# Nanobody substitutions against a bacterial FtsH ternary system domain-containing protein

The surface this nanobody covers on its target, a bacterial FtsH ternary system domain-containing protein, is part helix and part loop. The helical portion mixes methionine and valine with small polar residues and a glutamate, while the neighboring loops offer another methionine and several acidic side chains.

Target sequence: MCNPRRVTVTATREIAEAWQREVVRTVTLSTEVIGEARVRQPLSNTLGTPVFMALESLLVSGQTDNWQETETGYRHDVEGGYVFYDMDEQTLEIVATLGDTVQAEGSATRQLSGELRATLSTEQEGHYYENGYGGRTQARAETEAGKAAQHSLDQIAQNRLEEDQREAEEAESSHLQNQAQIEAQTQLRQTAQQRQTQLSSQAAEHLDSVGIRCRQAFNTLLAQAYREAILAYARYHGAENISCQDKTDHLEIEFFLEK

Starting nanobody: QVQLVESGGGVVQPGRSLRLSCAASGFTPGIRYSGWYRQAPGKQRELVARIVTKTGKPNYADSVKGRFTISRDNSKNTMYLQMNSLKPEDTAVYYCAALVKGPDGIEYWHWGQGTQVTVSS

Predicted starting complex, target first:
Amino acid sequence: MCNPRRVTVTATREIAEAWQREVVRTVTLSTEVIGEARVRQPLSNTLGTPVFMALESLLVSGQTDNWQETETGYRHDVEGGYVFYDMDEQTLEIVATLGDTVQAEGSATRQLSGELRATLSTEQEGHYYENGYGGRTQARAETEAGKAAQHSLDQIAQNRLEEDQREAEEAESSHLQNQAQIEAQTQLRQTAQQRQTQLSSQAAEHLDSVGIRCRQAFNTLLAQAYREAILAYARYHGAENISCQDKTDHLEIEFFLEK
Amino acid sequence: QVQLVESGGGVVQPGRSLRLSCAASGFTPGIRYSGWYRQAPGKQRELVARIVTKTGKPNYADSVKGRFTISRDNSKNTMYLQMNSLKPEDTAVYYCAALVKGPDGIEYWHWGQGTQVTVSS
């Protein structure tokens, strides 16, 4: 009858290992950029005071199509830009716009170093029979357990080294991320400024086509202003039988003045 | 009903000063823009000075820049035109005007009756 036995082998290892590691953090930011080109259109000297006053009355009272109040005047959006009537200066601006999305990347790098000093220990069991049955002697069991213990110590040591490096990285992570973000913000500002300049130059190439659309919108408003100014003149002078016909290419207004 | 009444006109010698006043009465909560206009004999009515009620920002015709000053006392609904260094070409009937929101929500320009300013030796 074979009597099973056990032997415990304890292995201990002292380690002192220096390490170095480069840590990189990268941040990408994006923003929208708008380029503009504008021209101030002089209003005709043939627009007299009555027409200007009728125009402004229509705008302020909201009796206009698609003209929106701003802080200093009224604007009408068109494809590729807008037209703006400045109430304070009594001027017209035509503005061409182009938009784009830009992005920039920032990074921060840190060289980390450290030293792992530890005493590592593990236990492994070997199994044998008192009579050495099947070649399972105490000496063989001790040798096999010793080899397993050394293998276990290799894994423990490697895991400890990786953990030490990981802890050092975590300690610096917030700082590196913040530095990377600051660099990304700086690069984004520079990239946005460059792109905005490019877009403004490109928008200037579209001023003529945007201008056509803006002048059409303004001329529609101006036709209303002329009608109102003429009707106000007729009423002031006691006109009778006022009729107004909107023809395809002009407006006809008829009335009678008796003196 | 908004009523605008000008005062302060008269006959003065060149180089002298006058101060015009325009008092607004009636329904006035909608005044956003007001100004002074003038009409000389045989000429069209022209802008002299304009003021934004909310901000007090003025705008002047080139012919009066540096000589005339527009101002407004919003608590009294009164607009002023200080006219310094008067010239014979400033001779005209001076009108105040205001853009006023009516009960229907529509805004119309309202005029005063005018006050005569004559600059002659």
């Amino acid at each position: 009858m074979c009597n099973p036995r056990r032997v415990t082998v304890t292995a201990t290892r002292e380690i002192a290992e220096a390490w170095q590691r480069e840590v990189v953090r990268t941040v990408t930011l994006s923003t929208e950029v708008i380029g503009e080109a504008r021209v101030r259109q002089p209003l005709s000297n043939t627009l007299g005071t009555p027409v200007f006053m009728a125009l402004e009355s229509l705008l302020v009272s909201g009796q206009t199509d698609n003209w929106q109040e701003t802080e200093t005047g009224y604007r009408h959006d068109v494809e590729g830009g807008y037209v703006f009537y400045d109430m304070d200066e009594q001027t017209l601006e035509i503005v061409a716009t182009l938009g784009d999305t830009v992005q920039a990347e920032g990074s921060a790098t840190r060289q980390l170093s450290g030293e792992l000093r530890a005493t590592l220990s593990t236990e492994q069991e070997g199994h044998y029979y008192e009579n050495g049955y099947g070649g399972r002697t105490q000496a063989r069991a001790e040798t096999e357990a010793g080899k397993a213990a050394q293998h276990s110590l290799d894994q423990i040591a490697q895991n400890r080294l990786e953990e030490d490096q990981r802890e050092a990285e975590e300690a610096e992570s917030s700082h590196l991320q913040n530095q990377a973000q600051i660099e990304a913000q700086t690069q984004l500002r520079q990239t946005a400024q460059q792109r905005q300049t490019q877009l403004s130059s490109q928008a200037a190439e579209h001023l003529d086509s945007v201008g056509i659309r803006c002048r059409q919108a303004f001329n529609t408003l101006l036709a209303q202003a002329y009608r109102e100014a003429i009707l106000a003149y007729a009423r002031y002078h006691g006109a009778e039988n006022i009729s107004c016909q909107d023809k395809t290419d002009h407006l006809e207004i008829e009335f009678f003045l008796e003196k | 009903q908004v009523q605008l009444v000008e005062s302060g006109g008269g006959v003065v010698q060149p180089g002298r000063s006058l101060r015009l006043s325009c008092a607004a009465s009636g329904f006035t909560p909608g005044i956003r823009y007001s100004g002074w206009y003038r009409q000389a004999p045989g000429k069209q009515r022209e802008l002299v000075a304009r003021i934004v009620t909310k901000t007090g920002k003025p705008n002047y015709a080139d012919s009066v820049k540096g000589r005339f000053t527009i101002s407004r006392d919003n608590s009294k609904n009164t607009m002023y035109l200080q006219m310094n260094s008067l010239k014979p070409e400033d001779t005209a009937v001076y009108y105040c005007a205001a853009l006023v929101k009516g009960p229907d929500g529509i805004e119309y320009w309202h005029w005063g009756q005018g006050t005569q300013v004559t600059v002659s030796s």

Numbering runs sequentially along each chain and follows no antibody scheme. The target's helical face includes T49, M53, E56, S57, V60 and S61, and its loops contribute Q63, E69, E71, T72, M87, D88 and E89, with Q90 on a strand. All structures and outcomes here come from prediction, and none from experiment. Each mutant is built from, and ranked against, the best design so far.

## 1. Y33→W and R50→Y

In the starting nanobody, Y33 in CDR1 rests against target M87, and R50 in CDR2 forms a salt bridge with target E56. Substituting both gives a predicted loss, and neither change is kept.

The mutant cannot be placed reliably, so its contacts are unknown. Removing the charge pair is a plausible cause, though the bulkier tryptophan may contribute.

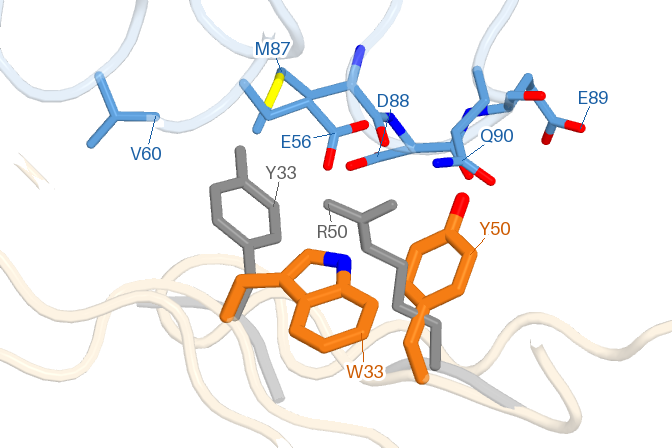
Y33→W and R50→Y are overlaid on the earlier pose, with old side chains gray, new ones orange and target residues, including E56 and M87, blue. These views use one predicted model apiece and draw its polar contacts as dashes; the text goes by what most predictions agree on, which may be fewer bonds.

## 2. R50→Y and K57→N

Both substitutions remove positive charge from CDR2, where R50 pairs with target E56 and K57 with target D88 and E89. The result is a predicted loss, so the starting design stays.

Again there is no dependable pose. Neutral side chains probably suit this acidic patch less well, but their separate effects are unresolved.

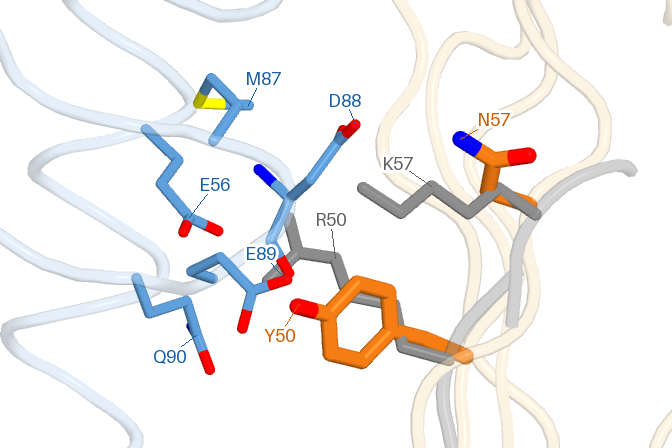
R50→Y and K57→N are laid onto the earlier pose near target E56, D88 and E89.

## 3. E107→A and W109→F

In CDR3, E107 lies against target V60 and S61, its backbone hydrogen-bonded to target S57. W109 covers target M53 and bonds to its backbone. This mutant brings a large predicted gain and becomes the best design so far.

A107 keeps the same neighbors, with its backbone now bonding to target S61. F109 still touches target M53 but cannot donate a side-chain hydrogen bond. Elsewhere, binder Y33 gains a bond to target E56, and binder K101 to the backbone of target V60. The small, uncharged alanine may let the loop settle better, although neither substitution is tested alone.

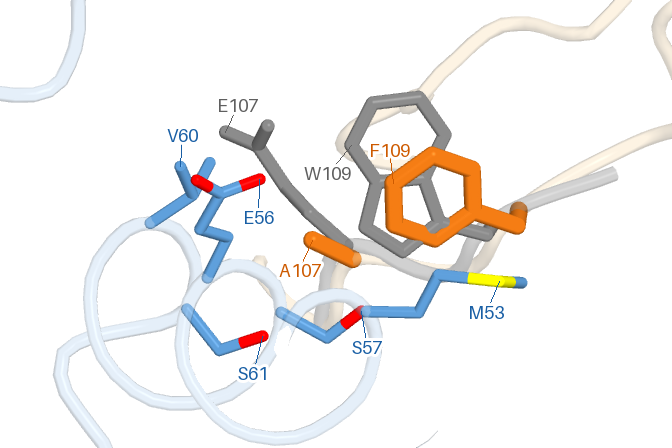
E107→A and W109→F appear beside target M53, S57, V60 and S61.

## 4. K101→M

K101 in CDR3 touches target V60 and hydrogen-bonds to its backbone. Methionine here produces a predicted loss, and lysine is retained.

M101 preserves the nonpolar contact but has no amino group to donate the bond. That likely explains the loss, which new CDR2 contacts with target T70, E71 and T72 do not offset.

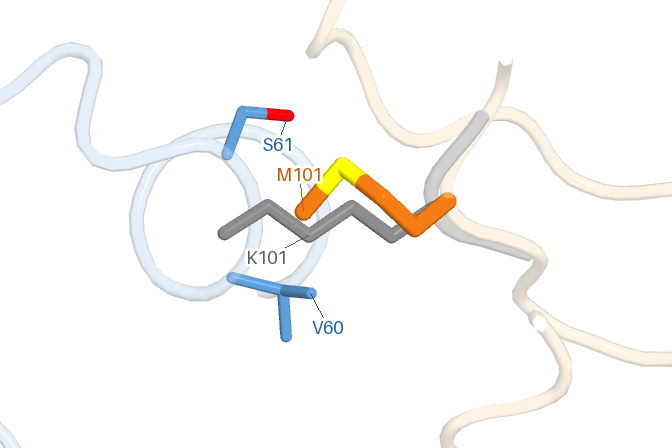
K101→M is shown with target V60 and S61.

## 5. T55→H and F109→W

T55 in CDR2 only grazes target E71 and D88, while F109 sits on target M53. Together the substitutions yield a predicted gain, and both carry forward.

H55 lies against target E71, and W109 recovers its bond to the backbone of target M53. Binder A107 adds a backbone bond to target S57, though binder Y33 loses its bond to target E56. Histidine's longer reach, tryptophan's ring NH or both could be responsible.

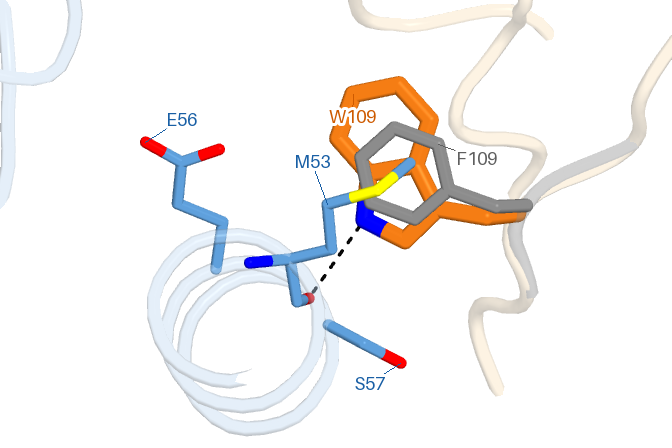
F109→W is drawn alongside target M53, E56 and S57.

## 6. I106→A

I106 in CDR3 leans on target Q63. Trimming it to alanine leaves the prediction essentially unchanged, so isoleucine stays.

A106 merely brushes target S61. The contact with target Q63 therefore seems to contribute little.

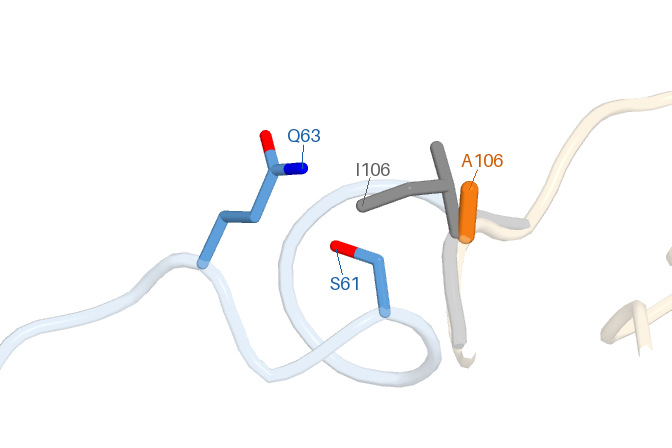
I106→A appears with target S61 and Q63.

## 7. R32→Y and A107→E

R32 in CDR1 touches target V60. A107 sits against target V60 and S61, with backbone bonds to target S57 and S61. A large predicted loss follows, and the mutant is dropped.

Y32 finds no stable partner, and E107 lacks the bond to target S61. Binder K101 also loses its hold on target V60. This partly reverses the contact changes in mutant 3, suggesting that glutamate unsettles CDR3, but R32→Y may share the blame.

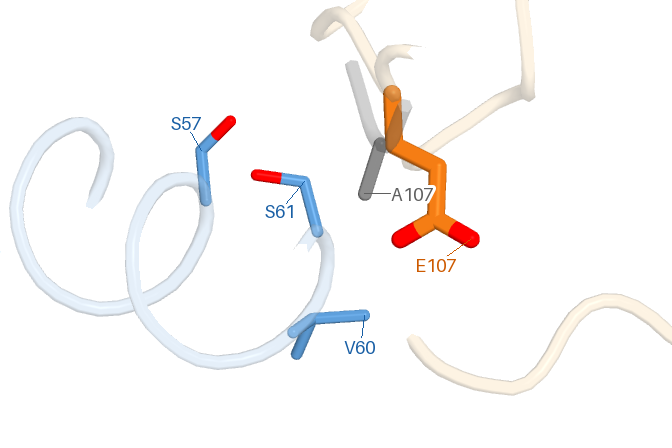
A107→E is shown against target S57, V60 and S61.

## 8. R50→Y

Here R50, the salt-bridge partner of target E56, is substituted alone. The predicted loss is large, and arginine remains.

Y50 hydrogen-bonds to target E56 and touches target M53, but the nanobody shifts. Despite some new contacts, binder Y33 leaves target V60 and M87, and binder Y37 leaves target T49. A neutral hydrogen bond from a rigid ring apparently cannot replace the charge pair.

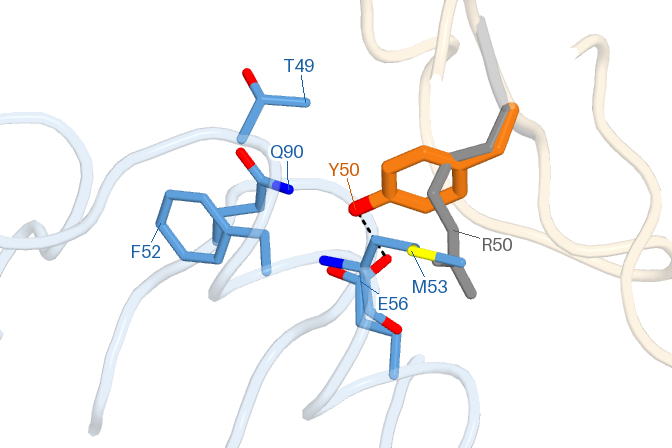
R50→Y is shown near target M53 and E56, with the old binder laid onto the new pose.

## 9. N59→R and Y108→F

N59 in CDR2 touches target D88 and bonds to its backbone, while Y108 in CDR3 skims target S57. Neither a gain nor a loss is predicted, and the substitutions are not adopted.

R59 reaches target E89 and Q90, hydrogen-bonding to the latter, and F108 remains marginal. Position 59 seems to trade one polar contact for a comparable one.

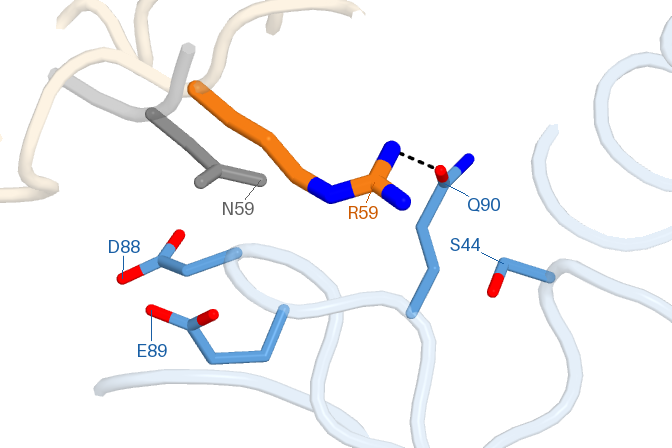
N59→R is drawn with target D88, E89 and Q90.

## 10. H55→F and A107→Q

H55 contacts target E71, and A107 lies along the target helix at S57, V60 and S61. This pair is set aside after a large predicted loss.

No trustworthy pose emerges. Glutamine may be too long for position 107, or phenylalanine may suit the acidic loop poorly, but contacts cannot settle the question.

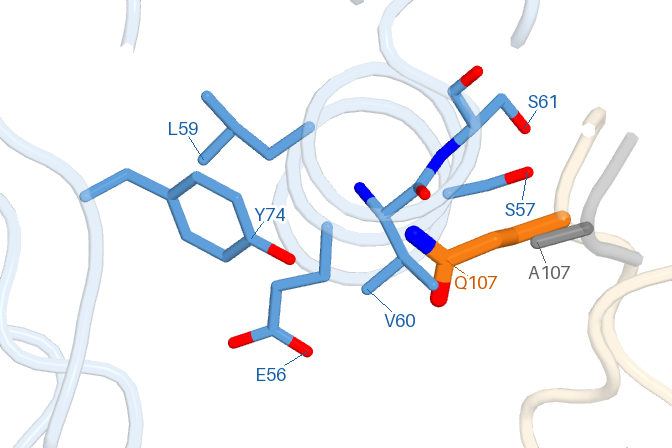
A107→Q is overlaid on the earlier pose beside target S57, V60 and S61.

## 11. R50→N and N59→K

R50 pairs with target E56, and N59 bonds to the backbone of target D88. The mutant shows a predicted loss, leaving the best design so far in place.

N50 makes no lasting contact, while K59 bonds to target Q90 and the backbone of target E89. Since position 59 accepts a positive residue in mutant 9, the missing salt bridge is the likelier cause.

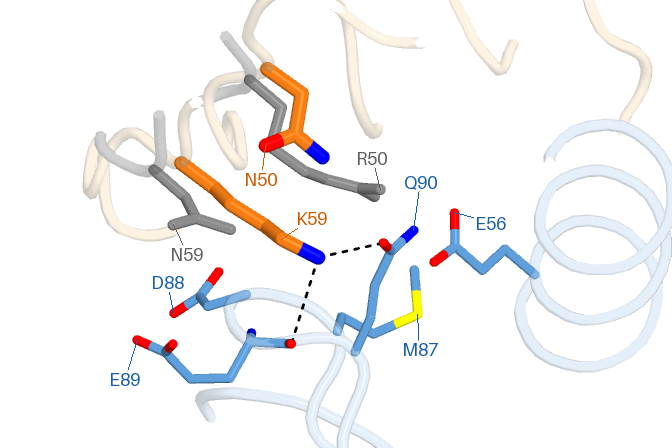
R50→N and N59→K appear with target E56, D88, E89 and Q90.

## 12. A107→P and W109→F

The backbone of A107 bonds to target S57 and S61, and W109 bonds to the backbone of target M53. Changing both leads to a large predicted loss, so neither is kept.

The pose is too uncertain to read. Because F109 is part of the favorable mutant 3, suspicion falls on proline, which lacks a backbone NH and restricts loop shape.

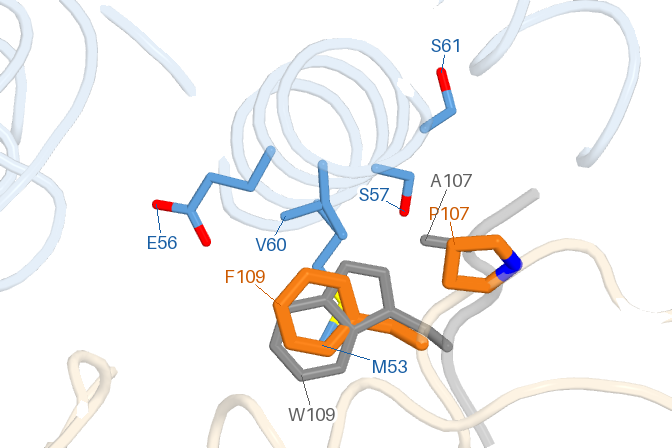
A107→P and W109→F are shown with target M53, S57, V60 and S61.

## 13. L99→F

L99 in CDR3 nestles among target E56, S57 and V60. Phenylalanine incurs a large predicted loss, and leucine stays.

F99 touches the same residues, while binder Y33 loses contact with target V60 and binder N59 no longer rests against target D88. The ring may crowd the interface, but these modest changes do not explain so large an effect.

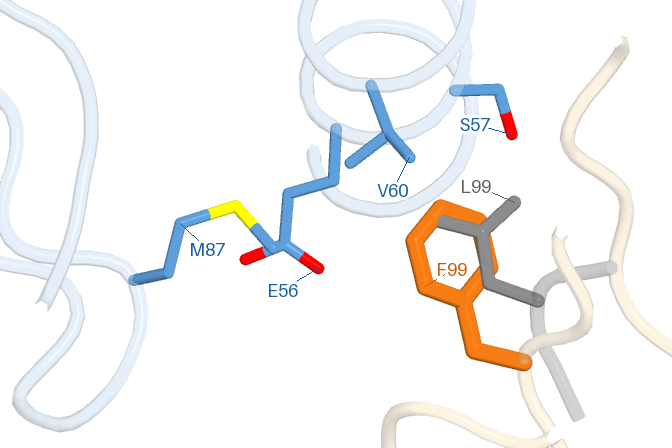
L99→F is drawn among target E56, S57 and V60.

## 14. Y33→I

Y33 contacts target V60 and M87. With isoleucine there is a predicted gain, making this mutant the best design so far.

I33 touches target E56 and M87. CDR2 also adds contacts, with R50 meeting target Q90, V52 meeting target M87 and H55 meeting target T72. A compact hydrophobic side chain plausibly lets the neighboring loop sit closer.

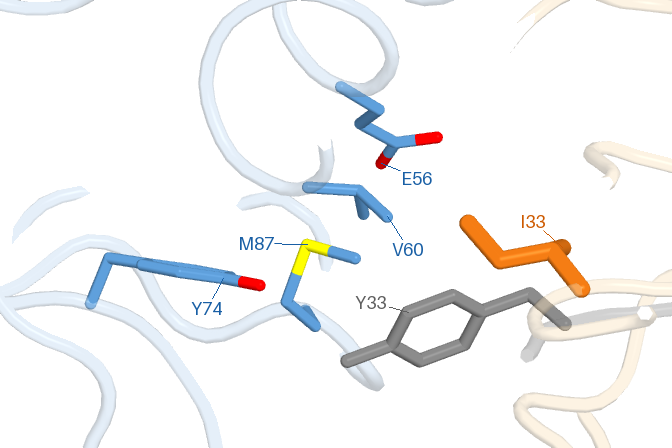
Y33→I appears beside target E56, V60 and M87.

## 15. H55→T and Y108→W

H55 now touches target E71, T72 and D88, hydrogen-bonding to that aspartate and to the glutamate's backbone. Y108 hardly reaches target S57. The prediction is about level, and neither substitution carries forward.

T55 keeps the contacts with target T72 and D88, binder K54 picks up target E71, and W108 stays peripheral. Histidine thus looks replaceable, which hints that W109 matters more in mutant 5.

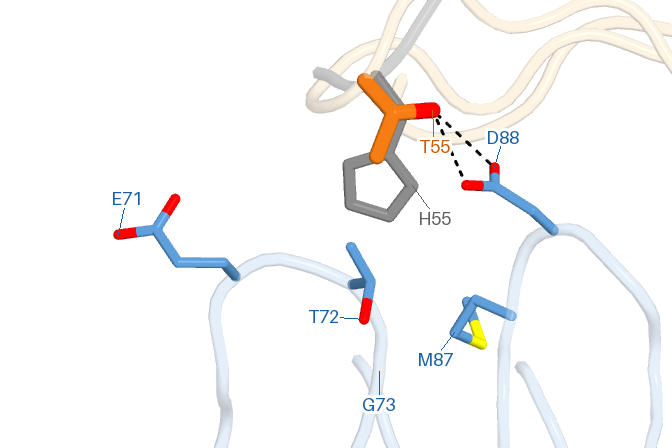
H55→T is shown with target E71, T72 and D88.

## The resulting design and what the target favors

Mutant 14 is the overall best, with a large predicted gain over the start and a confidently modelled interface. It carries Y33→I, T55→H and E107→A, with position 109 back at tryptophan.

Final sequence: QVQLVESGGGVVQPGRSLRLSCAASGFTPGIRISGWYRQAPGKQRELVARIVTKHGKPNYADSVKGRFTISRDNSKNTMYLQMNSLKPEDTAVYYCAALVKGPDGIAYWHWGQGTQVTVSS

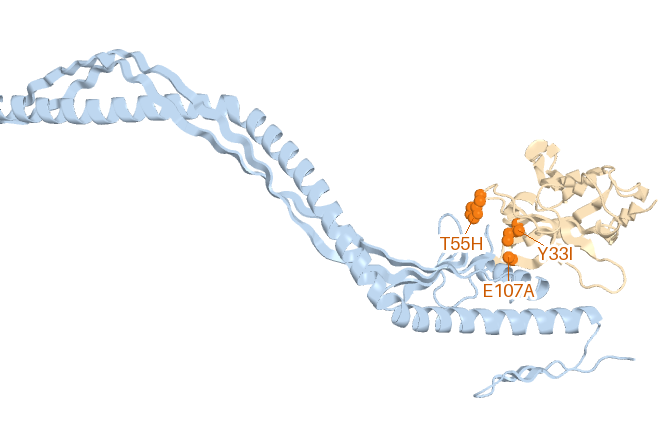
The whole complex shows the target in pale blue and the binder in pale orange, with side chains that differ from the start as orange spheres.

Along the target helix, the predictions favor a closely fitted CDR3: leucine at 99, lysine at 101 to bond with the backbone of target V60, and probably a small alanine at 107, whose backbone bonds to target S57 and S61. Binder W109 covers target M53, joined by framework residues Y37 and W111.

Toward the acidic residues, they favor a positive, polar CDR2, above all R50 paired with target E56. Binder K54 and K57 also meet target E69 and E89, while a compact isoleucine at 33 suits target M87. Binder positions 55, 59, 106 and 108 appear more tolerant.

The predictions argue against removing the charge at binder position 50, losing the donor at 101 or putting phenylalanine at 99. Long side chains and proline at 107 also look unfavorable, though that evidence comes only from paired substitutions.